Interviewer: The target is dynein light chain, with this sequence: MSKPVEHKVVIKSVDMADEMQTDCIDVITSAVEKFSVEKDMAASIKREFDKKYQPTWHCIVGKRFGSYVTHETRHFIYMYIDEYAVLLFKSG

The starting minibinder is: MRKEVKFPNMTIVLEEDKELGVVDLIIHRKDGSAFAGNIPAKMEKAVEKQLELVEKIEELAKEGKSDDSEEVQELVEELEDYRMEKVEEAQKEQ

Co-folded model of the target and the binder:
């Protein structure tokens, strides 16, 4: 029997519909499991969201960053998965 | 530690996560402007300064000052500028 892969997810700030938030957590978790480079994680997450929820999404993944952005209403999440801070929002 | 100041059009959160060893600052405005990021909790003087600024903003809120008053806006700008400076210091250049 295989052990489930577990990650610690903490939502820090969100302005997003519940279903979309659940999709964020799933997509972000998959990206962290699939890629080892933060830029590749961010690119994967952004592409998934552009495809499912239409362009234009922006994503930052890192252990240490600051940000100042303007987002479309109901299209913003800032969260942690393990040590990674993830910012995902739609603008444009 | 967690400090939250709520205005009708702006929420400020300064929060430490002891497990991750970081302190987040999140300033989220009703118009969709969002300032978000973390610094290492071990930057103790920086954390203390930011907490001091947030506490000053909280006092103005308790006095009935609005989020668009000059006094509140000046402190929020100072907090934002200071935090970005400390984020840059925490990031190692490679």
């Amino acid at each position: 029997m295989s052990k489930p892969v577990e990650h610690k997810v903490v939502i820090k700030s969100v302005d997003m519909a519940d279903e979309m938030q659940t999709d964020c957590i799933d997509v972000i978790t998959s990206a962290v499991e699939k890629f080892s480079v933060e830029k590749d994680m961010a690119a994967s997450i952004k592409r998934e969201f552009d495809k499912k929820y239409q362009p234009t999404w922006h994503c930052i993944v890192g252990k240490r960053f600051g940000s100042y952005v303007t987002h479309e209403t109901r299209h913003f999440i800032y969260m942690y998965i393990d040590e990674y801070a993830v910012l995902l929002f739609k603008s444009g | 530690m967690r400090k939250e100041v709520k205005f009708p059009n702006m929420t400020i959160v300064l929060e430490e996560d002891k497990e991750l060893g970081v302190v987040d600052l999140i300033i989220h405005r009703k118009d969709g402007s969002a300032f978000a990021g973390n610094i290492p909790a071990k930057m103790e003087k920086a954390v203390e300064k930011q907490l001091e600024l947030v506490e000053k903003i909280e006092e103005l809120a308790k006095e009935g000052k609005s989020d668009d008053s000059e006094e509140v806006q000046e402190l929020v700008e100072e907090l934002e500028d200071y935090r970005m400076e400390k984020v840059e210091e925490a990031q190692k250049e490679q």

Designer: All the structures and effects on binding discussed here are computed predictions, not measurements.

Interviewer: The first trial makes D24E and R29W, both in the binder's third strand. What happens?

Designer: The pair comes out behind in the prediction. The longer glutamate keeps the aspartate's hydrogen bonds to target Y78 and Y80 but loses its salt bridge to target K12. Tryptophan only grazes target Y68, where arginine made a hydrogen bond. Either substitution could be responsible.

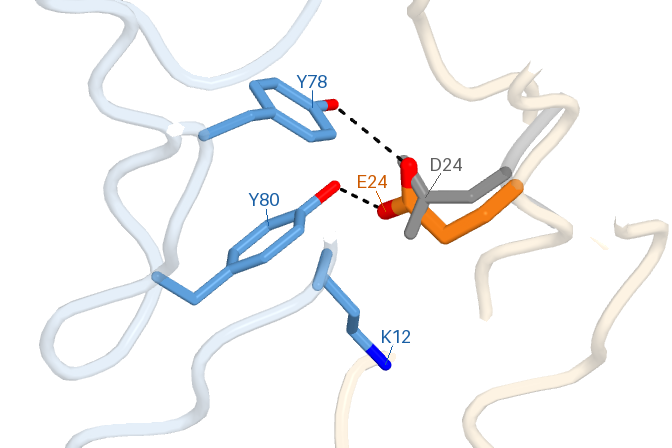
D24E beside target K12, Y78 and Y80, with the old side chain gray, the new one orange and target residues blue. Throughout, dashed lines are the polar contacts of just the one model drawn; the text counts only contacts that most of the models share.

Interviewer: What about H28Q, in the same strand?

Designer: It comes out level with the parent sequence, the best design so far, and is not kept. Histidine hydrogen-bonds to target S13 and H71 and rests against target F76. Glutamine retains only the bond to H71, which suggests the other contacts are dispensable.

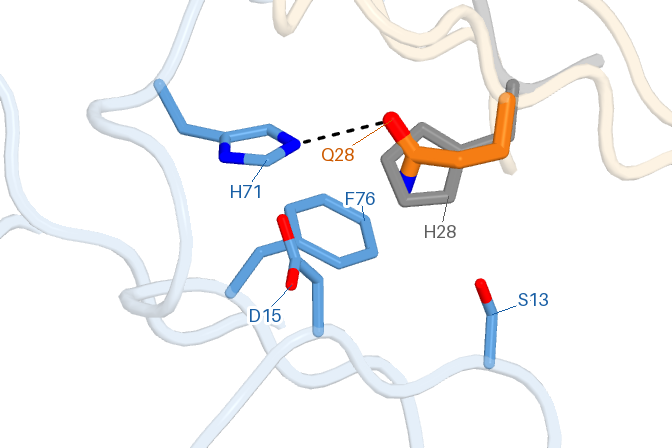
H28Q with target S13, D15, H71 and F76.

Interviewer: And E80Y, in the binder's second helix?

Designer: The prediction is essentially unchanged, so glutamate stays. Both side chains lie against target Y68. The aromatic ring brings no new partner, and binder R29 loses its hydrogen bond to that same tyrosine.

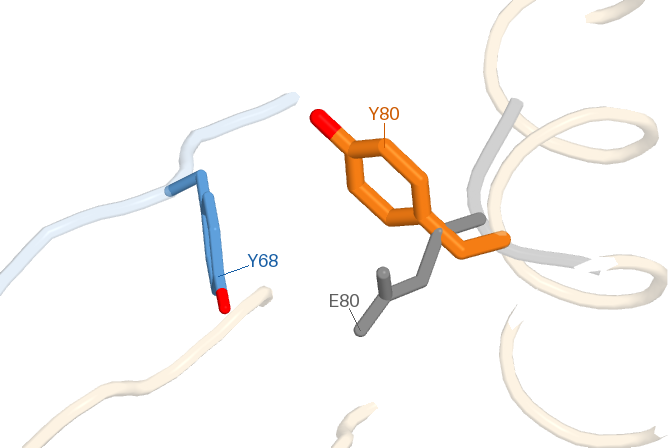
Binder E80Y next to target Y68.

Interviewer: How do V22L and R29Q fare together in the third strand?

Designer: They come out behind. Leucine reaches target Y80, which valine only brushed, but glutamine gives up arginine's hydrogen bond to target Y68. The binder's second helix also loses contacts with target R64, F65 and G66. Those losses may outweigh the added packing.

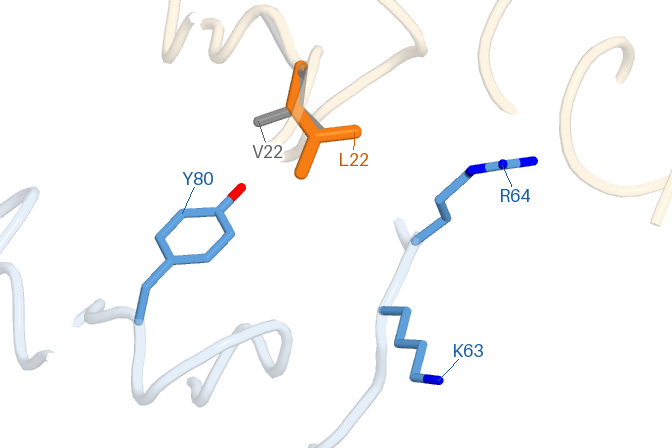
V22L near target K63, R64 and Y80.

Interviewer: What does D24E do alone?

Designer: It falls behind the parent sequence in the prediction. Again the hydrogen bonds to target Y78 and Y80 survive while the salt bridge to target K12 goes, and that lysine trades binder E15 for binder D17. The charge is unchanged, so the extra methylene probably makes the side chain too long for this site.

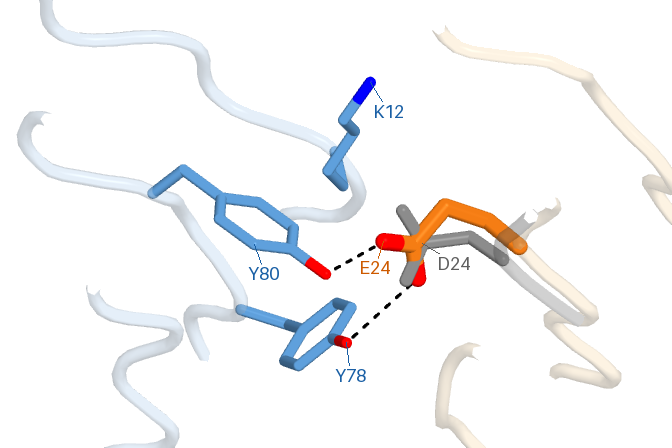
D24E among target K12, Y78 and Y80.

Interviewer: Next is N38G, in the binder's fourth strand.

Designer: That comes out behind. Asparagine hydrogen-bonds to target Y80 and the backbone of target K63, while its own backbone pairs with target F65. Glycine keeps none of these bonds. Removing the side chain and adding flexibility plausibly frays this end of the strand pairing.

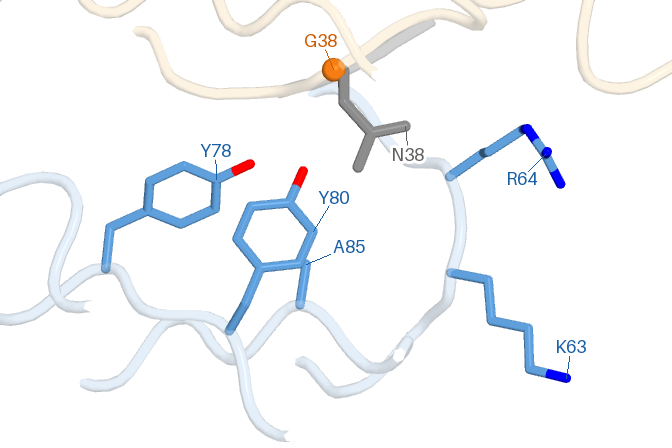
N38G with target K63, R64, Y78, Y80 and A85.

Interviewer: What about E15F in the second strand, with L20T in the following loop?

Designer: The prediction puts this pair far behind. In the parent sequence, E15 forms a salt bridge with target K12, and L20 nestles against target Y80 and E83. The variant cannot be placed reliably on the target, so its contacts are unknown. Losing both a charge and some hydrophobic surface could explain it, but the effects cannot be separated.

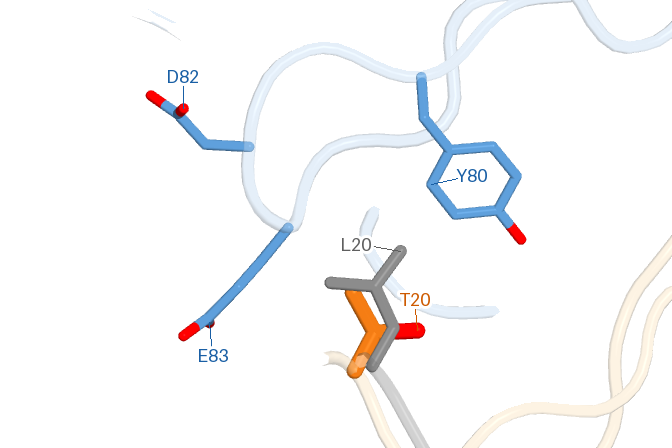
L20T near target Y80, D82 and E83.

Interviewer: How does S33L, in the fourth strand, compare?

Designer: It finishes level and is set aside. Serine hardly meets the target, whereas leucine leans on target Y68. That tyrosine also swaps a hydrogen bond with binder R29 for one with binder E80, with no evident net benefit.

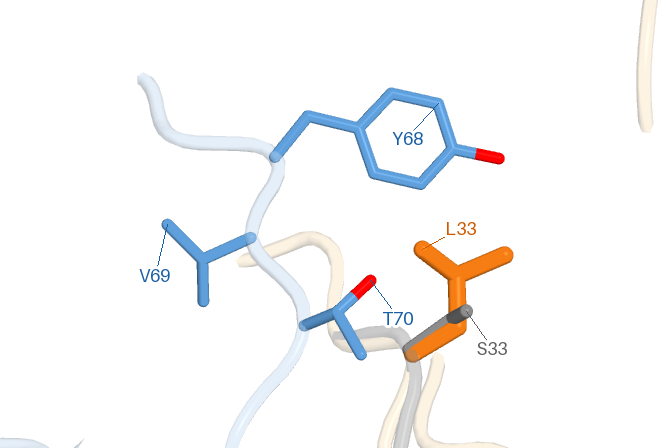
S33L beside target Y68, V69 and T70.

Interviewer: And S33E, combined with D81K in the second helix?

Designer: This comes out ahead in the prediction, and both substitutions enter the parent sequence. Unlike serine, glutamate lies against target Y68 and hydrogen-bonds to it, although the second helix loses contacts with target R64, F65 and G66. Binder position 81 has no lasting target contact either way. The new bond may help, but so might the charge reversal, acting indirectly.

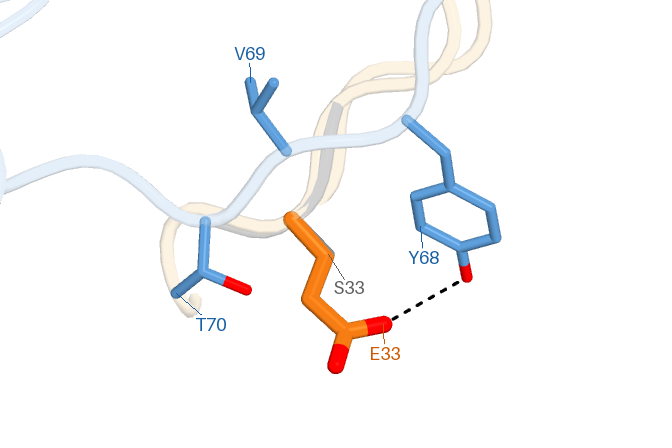
S33E beside target Y68, V69 and T70.

Interviewer: On that new parent sequence, what do D24E and L51E do?

Designer: They come out behind. Binder position 51, in the first helix, stays clear of the target. Glutamate at 24 once more holds target Y78 and Y80 without aspartate's salt bridge to target K12. That matches D24E alone, though L51E may contribute.

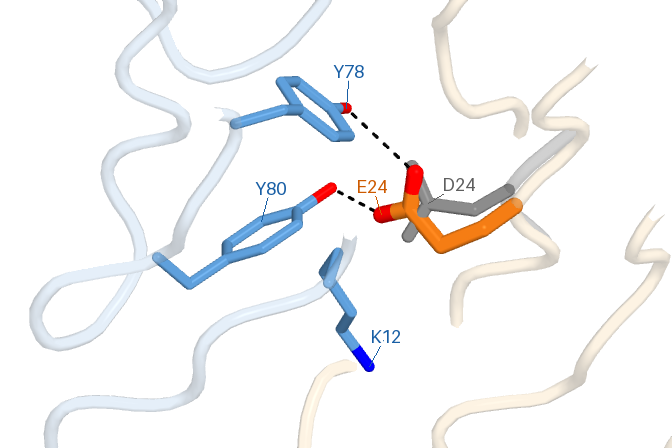
D24E with target K12, Y78 and Y80.

Interviewer: What happens with R29L in the third strand and G37F in the fourth?

Designer: The design lands far behind in the prediction. In the parent sequence, R29 now only skims target Y68, and G37 sits lightly by target F65, G66 and Y78. No dependable bound arrangement emerges for the variant. A phenyl ring may not fit where glycine lies in the pairing strand, but neither substitution is isolated.

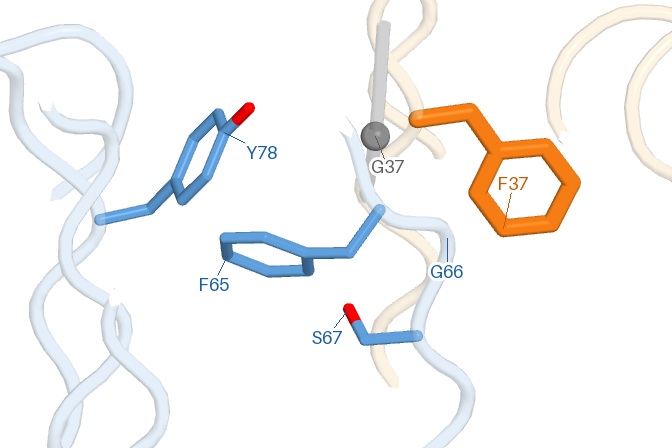
G37F near target F65, G66, S67 and Y78.

Interviewer: And I26N with G32H, in those same strands?

Designer: Together they come out behind. Histidine preserves glycine's backbone bond to target H71 and adds packing against target H71 and T73. Asparagine still meets target S13 and Y78 but loses isoleucine's contact with target K12, and binder D24 packs less against Y78. Replacing a hydrophobic side chain there may cost more than the new contacts offer, though histidine could itself strain a site suited to glycine.

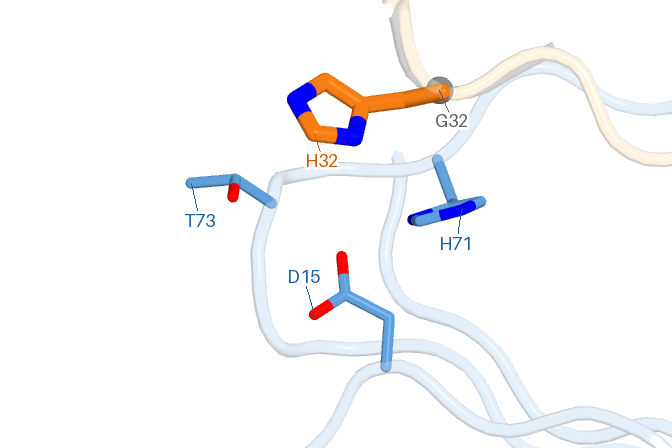
G32H with target D15, H71 and T73.

Interviewer: How does H28Q do on the current parent sequence?

Designer: Level again, so histidine remains. Glutamine keeps the hydrogen bond to target H71 and drops the contacts with target S13 and F76. A polar side chain that reaches H71 seems sufficient.

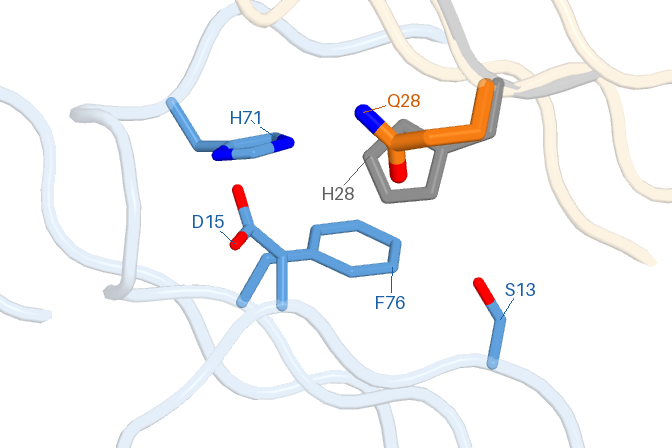
H28Q among target S13, D15, H71 and F76.

Interviewer: What about K92R, near the end of the second helix?

Designer: The prediction hardly moves, and the substitution is dropped. Both residues are positively charged, and neither engages the target consistently.

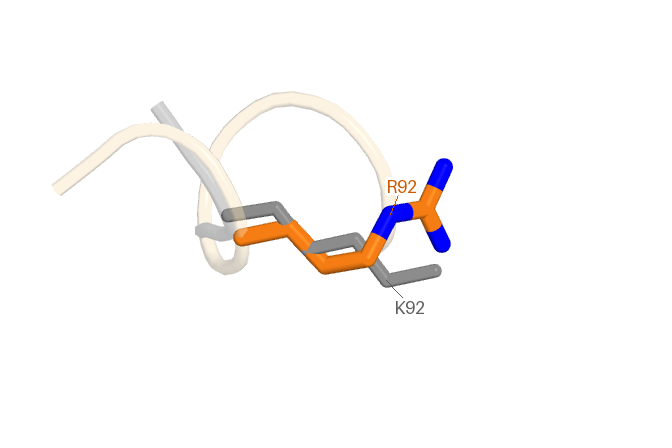
K92R, with no target residue close enough to draw.

Interviewer: And E80I, earlier in that helix?

Designer: It comes out ahead and joins the parent sequence. Glutamate by now only brushes target Y68, while isoleucine settles against it. Binder V87 and Q91 also regain their contacts with target F65 and R64, respectively. A compact hydrophobic side chain may seat the helix better. Merely reaching Y68 seems insufficient, since the bulkier tyrosine did so without benefit, albeit on an earlier parent sequence.

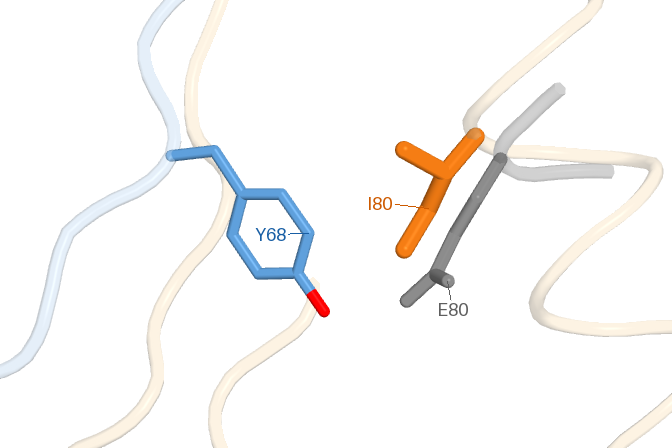
Binder E80I next to target Y68.

Interviewer: Next come S66P, in a binder loop, and E77D, in the second helix.

Designer: They tie with the parent sequence and are not kept. Neither position has a persistent target contact before or after. Binder H28 loses its packing against target H71 at no apparent cost.

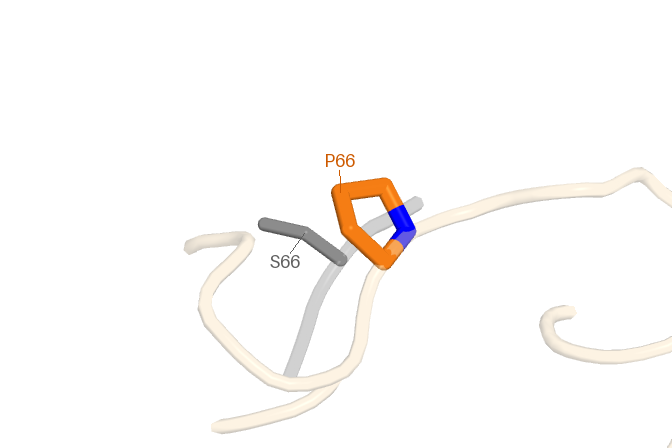
S66P, with no target residue near enough to show.

Interviewer: What do D31N, in the loop before the fourth strand, and R83M, in the second helix, do?

Designer: The pair comes out ahead in the prediction, and both are carried forward. Binder position 31 only grazes target T70 before and after, and position 83 holds no stable contact. Elsewhere, binder D17 gains a salt bridge to target K12 as binder D24 loses its own. Binder V22 meets target Y80, and binder N38 gains a bond to the backbone of target F65, but binder E33 eases off target Y68. These mixed shifts do not clearly explain the gain.

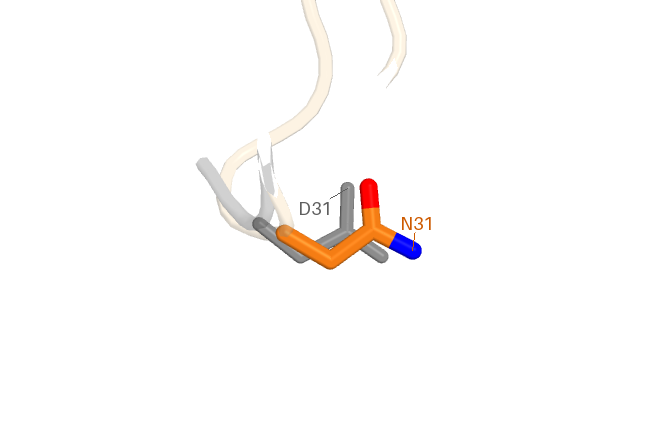
D31N, with no target residue close enough to draw.

Interviewer: What if E33S restores the original serine?

Designer: The result is level, so glutamate stays. In this parent sequence, either residue makes only glancing contact with target Y68, V69 and T70. Whatever glutamate contributed earlier, it appears unnecessary now.

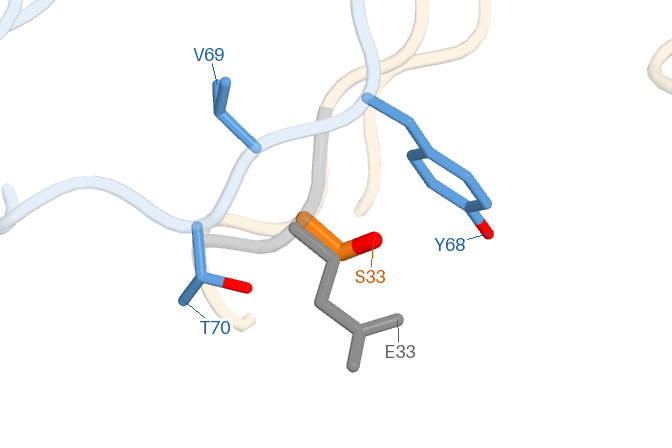
E33S beside target Y68, V69 and T70.

Interviewer: And E59K in the first helix, together with S66P?

Designer: They come out even in the prediction, and neither is adopted. Both positions remain off the interface. Binder Q94 picks up a contact with target R64, without apparent benefit.

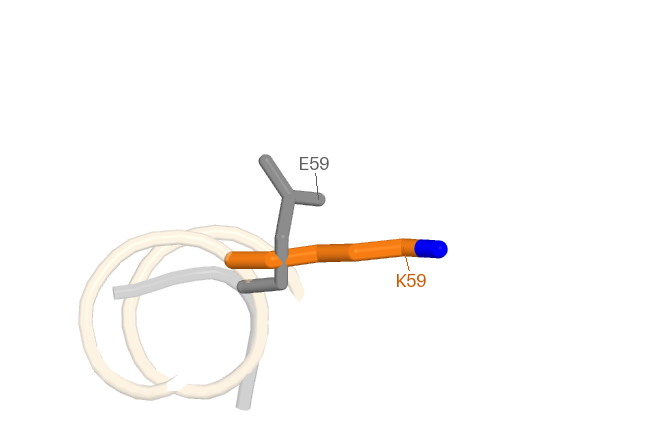
E59K, with no target residue near enough to show.

Interviewer: Which design is best overall?

Designer: The one carrying D31N, S33E, E80I, D81K and R83M. It comes out far ahead of the starting design in the prediction, with a confidently modelled interface. Its sequence is: MRKEVKFPNMTIVLEEDKELGVVDLIIHRKNGEAFAGNIPAKMEKAVEKQLELVEKIEELAKEGKSDDSEEVQELVEELIKYMMEKVEEAQKEQ

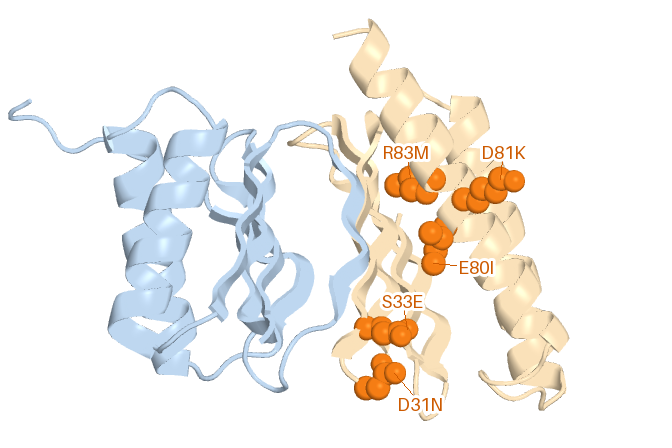
The whole final complex, with the target pale blue, the binder pale orange and side chains that differ from the start as orange spheres.

Interviewer: What does this target want from a binder?

Designer: The predictions favor a strand that pairs with the target's own, through backbone bonds from binder G32, A34 and A36 to target H71, V69 and S67. Binder N38 secures the far end with hydrogen bonds that glycine fails to keep. Keeping binder position 37 small looks prudent, though that rests on a paired substitution.

In the neighboring strand, they favor the short aspartate at binder position 24, facing target Y78 and Y80, and histidine or glutamine at 28, facing target H71. Hydrophobic side chains at binder positions 20 and 26 probably help, as does an acidic partner for target K12, although which residue supplies it can vary. In the second helix, isoleucine at binder position 80 suits target Y68, while binder M84, V87 and Q91 cover target G66, F65 and R64.

The changes to avoid are lengthening binder D24 to glutamate, stripping binder N38 to glycine and, above all, the combinations E15F with L20T and R29L with G37F. Swaps away from the interface mostly leave predicted binding unchanged, though D81K and R83M each belong to a favored pair.